# Walk-through of a computed minibinder design run against a phage head-tail adaptor

The target is a putative phage head-tail adaptor from Sphingobium; the sequence shown may be one domain of it.

Target: MAFQPLRAGDLRTRIRIEVEGRVSNGQGGWTTAWSPVAVIWAKKVPLRGDEITRDSIQRAVSVTRFVIRHRSDVTAKHRIVEVKQVGEAYEVIGGPWNIRRIDDPYGRRDRLELDCEWQAGLG

Starting binder: MTILEEMFEEDIEQLLDQLEYDFEYDPEQAFKDVMDKLELIVKEMGYENSELYYEAKREIKRRYKELLEERKNQ

The two are predicted to dock like this:
């Protein structure tokens, strides 16, 4: 597999990586709260169904690949949202996506490919 | 420092990291790519012709010169 550098100019999508936490609802139960891990630039690559691994069998699933610079703190427990800078905040404009697969395709620790599945109906 | 200024500085840190990663493959292209992205960020955040913009340019140029000097010493 021929190496091709991931260039700054290719990283055009702002994403927020989030981690799930639990917050007391004040009545002895819990609600889910997602906390930001980082807001970074990524390359967003939509994938077709025929690019999904054999384990992603024949279903109409929206799969998106996010390519980011290598980092050691991203796991499959995280989720991705696409964001846009608005004033002093980042507003969500896409997602959320579950991270299904994390890969370092060249083994060089220069990037990660995050293969993600859209979380329909998550609240 | 304001929240927007902090967001800008975080972007600049990412640009410096990108410069360092890309430098080894093509120094001049790495510098050009990062400077082009700085222009987009500045336009997006409204920092055209600001001191923050000029400081970011100086910081990226200084880092680029450092990387060039490190290469010459090897």

Structures and binding effects alike were computed, not measured, so however plausible they look, they remain predictions.

1. The first variant carried I41R. I41 sat on the binder's second helix, where its greasy side chain lay against the target's W41. Binding of this binder to the target, given I41R, was predicted to rise, and the variant became the new parent, the design on which later mutations were made. R41 formed a hydrogen bond to the target's Q85, although it also sat near R14, which shares its positive charge. Binder residues D11 and Q14 now reached the target's W41 as well. The likely gain was a polar partner for Q85, at some cost in charge repulsion.

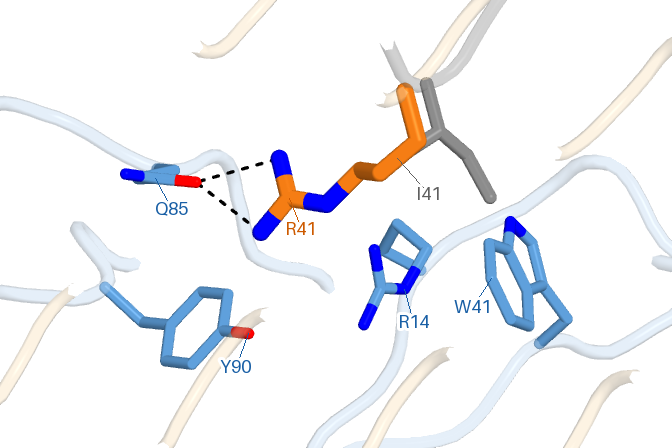
I41R, with the old side chain gray, the new one orange and target residues R14, W41, Q85 and Y90 blue. Throughout, dashed lines are the polar contacts of just the one model drawn; only those that persist from model to model count as bonds in the text.

2. The next variant combined D33L with R41S, both on helix 2. In the parent, D33 formed a salt bridge with the target's R7 and rested on A8 and G9, while R41 held Q85. For the D33L and R41S variant, the interface with the target was predicted to bind far worse, so the parent was kept. The model gave no reliable placement for either new side chain. Leucine cannot pair with R7's charge, which may have contributed, but the two mutations were not separated.

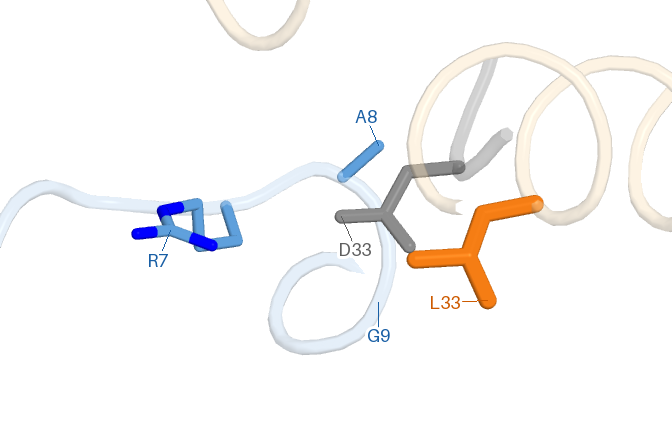
D33L beside target residues R7, A8 and G9.

3. D33E was then tried alone. It changed the same helix 2 aspartate, with its salt bridge to the target's R7 and its hydrogen bond to the backbone of G9. In this model, D33E appeared to leave the binder about as good at binding the target as before, and the parent stayed. E33 kept both the salt bridge and the backbone bond, losing only the contact with A8. Glutamate carries the same negative charge, which probably explains the tie.

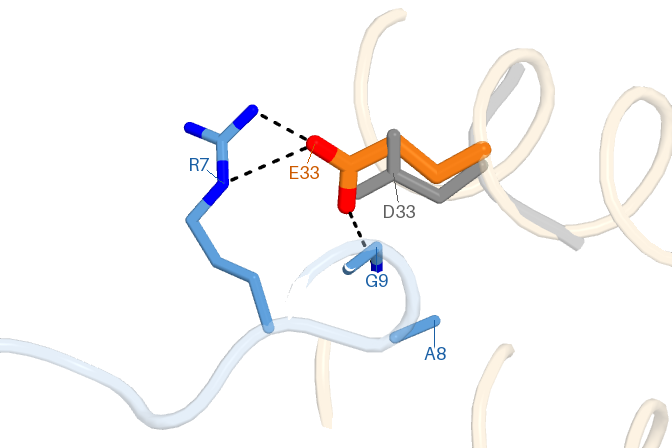
D33E beside target residues R7, A8 and G9.

4. This variant paired D11G on helix 1 with K37P on helix 2. D11 made a salt bridge with the target's R14 and touched W41; K37 lay over A8 and W41 and hydrogen-bonded to the backbone of A8 and L11. Binding of this binder to the target, given D11G and K37P, was predicted to drop sharply, and the parent was retained. Neither new residue could be placed with confidence. Proline tends to break helices, and both mutations removed a charged side chain, so either or both could be responsible.

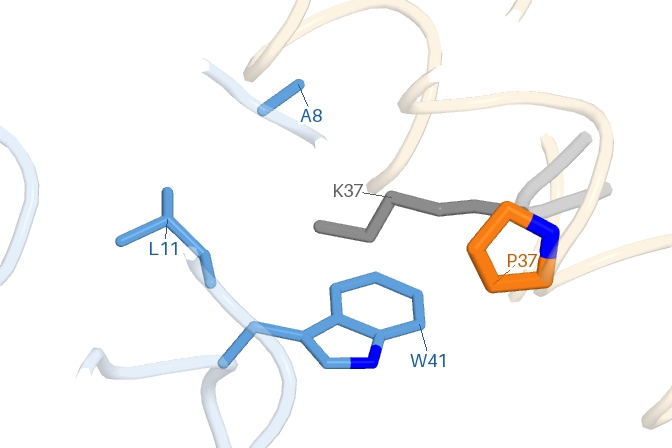
K37P laid onto the earlier design's pose, beside target residues A8, L11 and W41.

5. L4Y and Q18M came together, both on helix 1. L4 touched the target's E88, and Q18 touched A8. For the L4Y and Q18M variant, the interface with the target was predicted to bind worse, and the parent stayed in place. Yet the new side chains made more contacts: Y4 met Q85, G87 and E88, and M18 reached W41 as well as A8. On helix 2, D33 lost its bond to the backbone of G9 and K37 its contact with W41. Those losses may matter, but the contacts do not settle the cause.

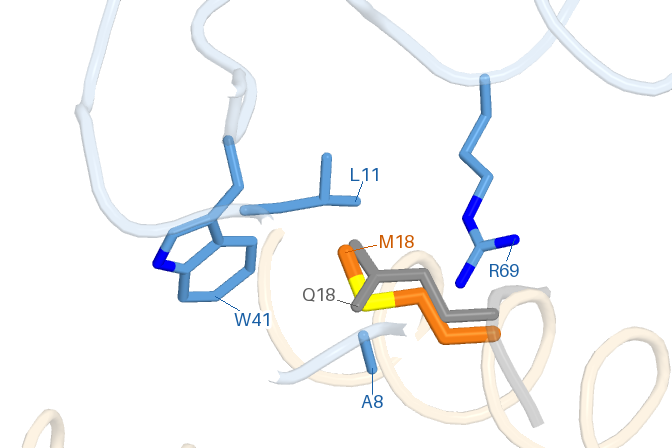
Q18M beside target residues A8, L11, W41 and R69.

6. Here Q14L on helix 1 joined K37W on helix 2. Q14 hydrogen-bonded to the backbone of the target's V39 and lay against I40 and W41; K37 bonded to the backbone of A8 and L11. In this model, Q14L and K37W appeared to leave the binder far worse at binding the target, so the parent was unchanged. The pose was too uncertain to assign new contacts. Leucine cannot replace glutamine's hydrogen bond, and tryptophan lacks lysine's charge, but the blame cannot be divided.

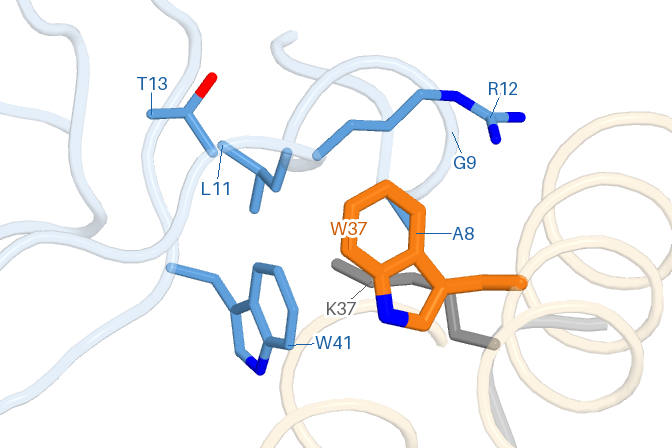
K37W beside target residues A8, G9, L11, R12, T13 and W41.

7. Q18Y on helix 1 was combined with M45G on helix 2. Q18 rested on the target's A8, while M45 made only marginal contact with Q85. Binding of this binder to the target, given Q18Y and M45G, was predicted to rise, and the variant became the parent. Y18 spread over A8, L11, W41 and R69, whereas G45 stayed marginal. Elsewhere, the binder's E44 gained a salt bridge with the target's R14. Tyrosine's large aromatic ring probably covered more surface, though M45G's share is unknown.

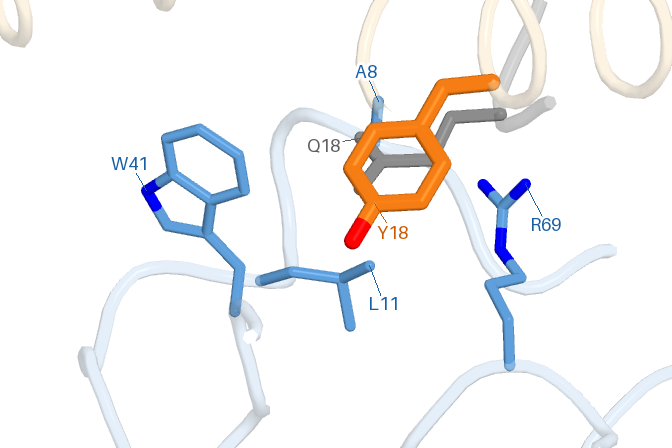
Q18Y beside target residues A8, L11, W41 and R69.

8. M7Y changed a helix 1 methionine that touched the target's Q85, E88, A89 and Y90. For the M7Y variant, the interface with the target was predicted to bind far worse, and the parent was kept. Y7 held on to Y90 alone, and three other binder residues, I3, Q29 and R41, each lost a contact. Tyrosine is bulkier and stiffer than methionine, and may have fitted this stretch poorly.

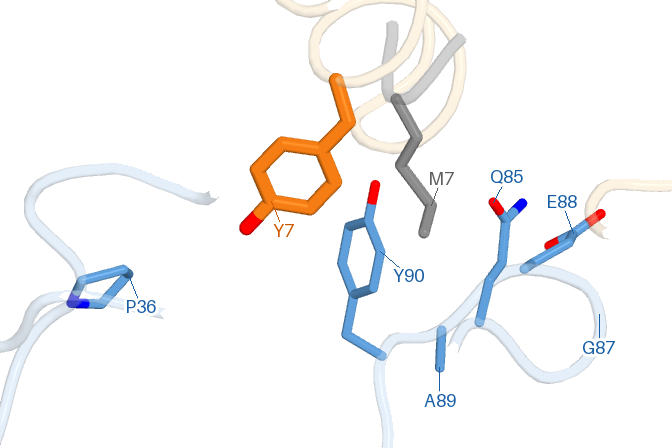
M7Y beside target residues P36, Q85, G87, E88, A89 and Y90.

9. M7I was tried with D33E. The parent's M7 still spanned Q85, E88, A89 and Y90 on the target, and D33 still paired with R7. In this model, M7I and D33E appeared to leave the binder far worse at binding the target; the parent stood. I7 touched only Y90, and E33 lost the salt bridge while keeping contact with G9. Isoleucine is shorter and branched, so it may have reached less of the surface. D33E had made little difference alone in the earlier parent, which hints at M7I without proving it.

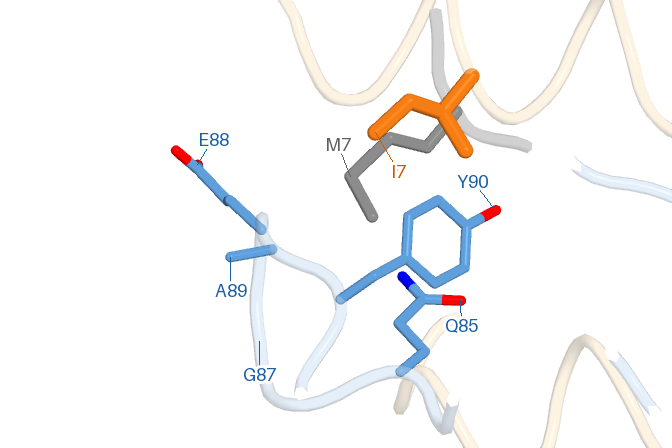
M7I beside target residues Q85, G87, E88, A89 and Y90.

10. L4K replaced the helix 1 leucine that lay against the target's E88. Binding of this binder to the target, given L4K, was predicted to stay about level, so the parent remained. K4 was only loosely near Q85, G87 and E88, while the binder's Y47 gained a contact with Q85. Leucine's single contact was probably minor, which would make its loss easy to absorb.

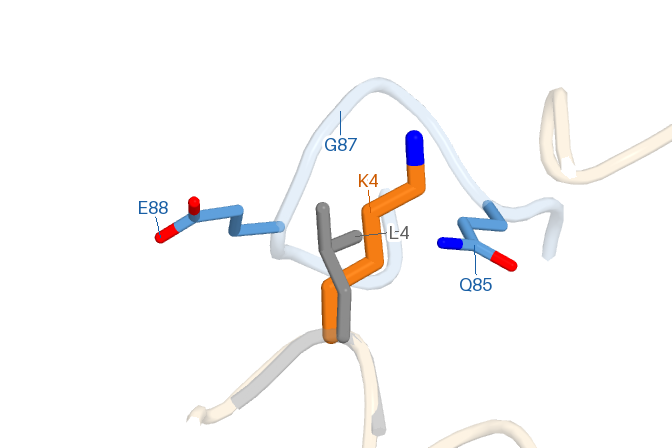
L4K beside target residues Q85, G87 and E88.

11. Y18S and Y21E altered two helix 1 tyrosines. Y18 covered the target's A8, L11, W41 and R69; Y21 touched D110. For the Y18S and Y21E variant, the interface with the target was predicted to bind far worse, and the parent was kept. S18 kept only a hydrogen bond to R69, and E21 hovered near R69 and D110. The binder's E44 also lost its salt bridge with R14. Serine is too small to cover what tyrosine did, and glutamate shares D110's negative charge; their separate effects are unknown.

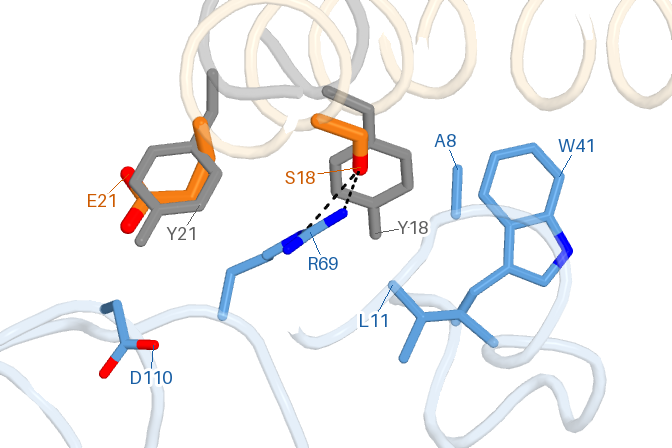
Y18S and Y21E beside target residues A8, L11, W41, R69 and D110.

12. L40M fell on helix 2, at a position with no steady contact with the target. In this model, L40M appeared to leave the binder about as good at binding the target as before, and the parent stayed. M40 made no steady contact either. One greasy side chain had replaced another of similar size, away from the interface, so little change is unsurprising.

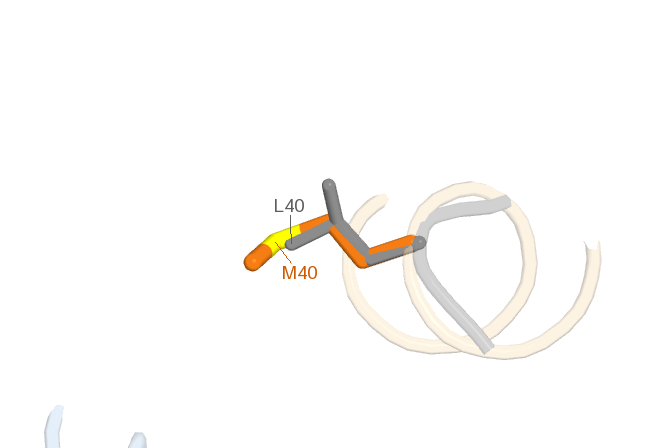
L40M, with no target residue close enough to be drawn.

13. L4K returned, now with D11Q, both on helix 1. L4 touched the target's E88, and D11 made a salt bridge with R14 while resting on W41. Binding of this binder to the target, given L4K and D11Q, was predicted to drop, and the parent was retained. K4 was again only marginal. Q11 kept W41 but lost the salt bridge, as glutamine has no charge. Since L4K alone had been about level in this same parent, D11Q is the likelier cause.

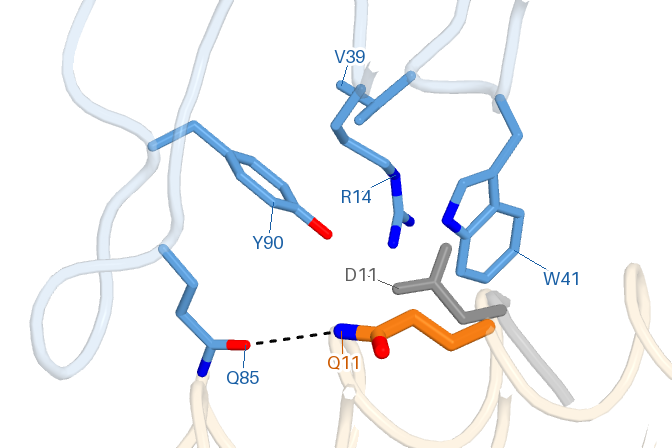
D11Q beside target residues R14, V39, W41, Q85 and Y90.

14. D11Q was next joined by K37L on helix 2. D11 paired with the target's R14; K37 bonded to the backbone of A8 and L11 and lay over A8, L11 and W41. For the D11Q and K37L variant, the interface with the target was predicted to bind far worse, so the parent held. Q11 kept only W41. L37 touched A8, R12 and W41 but lost both backbone bonds. Each mutation traded a charged side chain for an uncharged one, and the two losses may have added up.

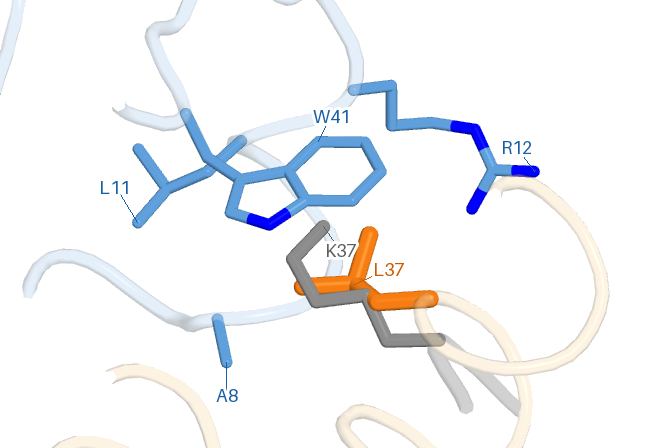
K37L, from the variant that also carried D11Q, beside target residues A8, L11, R12 and W41.

15. D33N and E44T both fell on helix 2. D33 paired with the target's R7, and E44 with R14, while E44 also hydrogen-bonded to the backbone of Q85. In this model, D33N and E44T appeared to leave the binder far worse at binding the target, and the parent was unchanged. Neither replacement had a dependable position. Both mutations removed a negative charge that faced an arginine, a plausible cause, though not one that can be split between them.

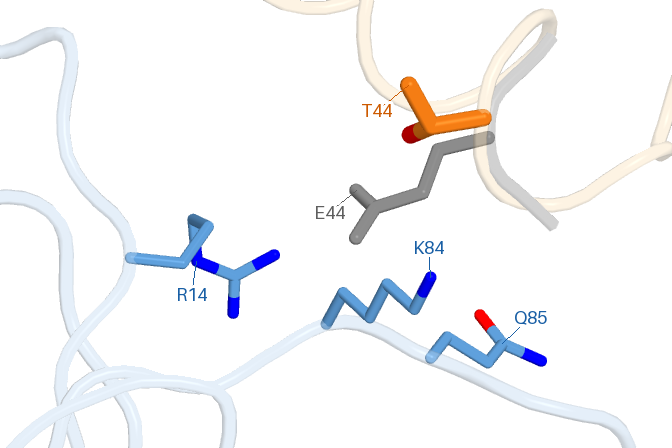
E44T laid onto the earlier design's pose, beside target residues R14, K84 and Q85.

16. K37L was finally tested alone, at the helix 2 lysine bonded to the backbone of the target's A8 and L11. Binding of this binder to the target, given K37L, was predicted to drop, and the parent was kept. L37 still lay against A8 and W41, but the backbone bonds were gone. Greasy contact apparently did not make up for the lost hydrogen bonds.

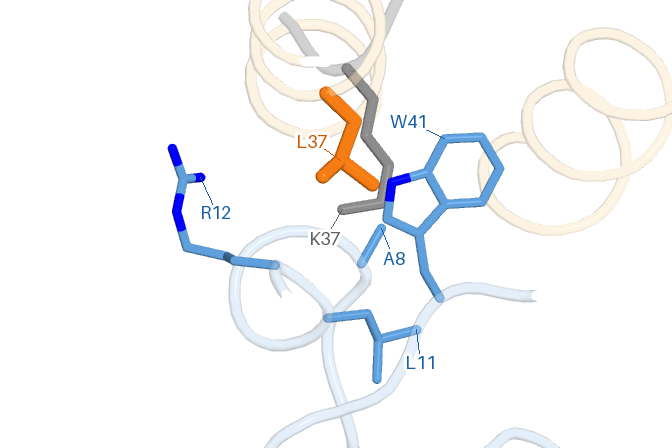
K37L as a single mutation, beside target residues A8, L11, R12 and W41.

The overall best was the variant from paragraph 7, carrying I41R, Q18Y and M45G. It was predicted to bind far better than the starting design.

Final binder: MTILEEMFEEDIEQLLDYLEYDFEYDPEQAFKDVMDKLELRVKEGGYENSELYYEAKREIKRRYKELLEERKNQ

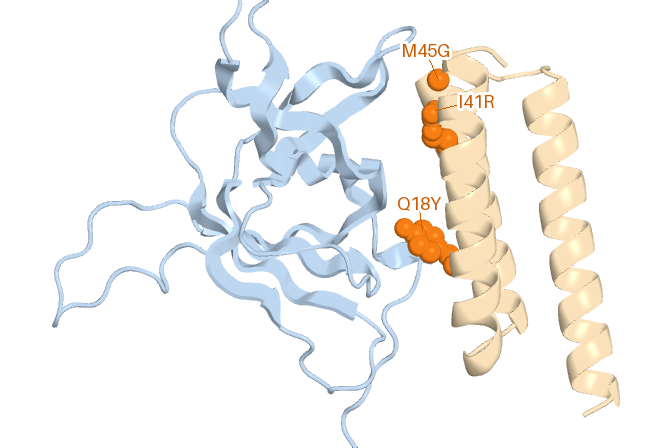
The whole final complex, with the target pale blue, the binder pale orange and the side chains that differ from the start as orange spheres.

What this target wants, as far as the predictions show, is a binder whose charges match its arginines and whose larger side chains cover the surface between them. Position 33 favors a negative charge facing the target's R7; aspartate and glutamate were about equal when compared directly. Position 11 favors aspartate facing R14, and E44 probably helps there, though it was changed only alongside D33. Position 37 favors lysine, whose hydrogen bonds to the backbone of A8 and L11 leucine could not replace. Position 7 favors methionine: tyrosine alone was predicted to be far worse, and isoleucine fared badly in a pair. Position 18 seems to favor a broad aromatic side chain over A8, L11, W41 and R69, although tyrosine arrived together with M45G. Position 41 favors arginine over isoleucine, despite R14 nearby. Q14 and Y21 look worth keeping, but they were tested only in pairs. Positions 4 and 40 appear more forgiving, with L4K and L40M each about level. The predictions advise against removing the charges at 11 and 37, reshaping position 7, or shrinking position 18.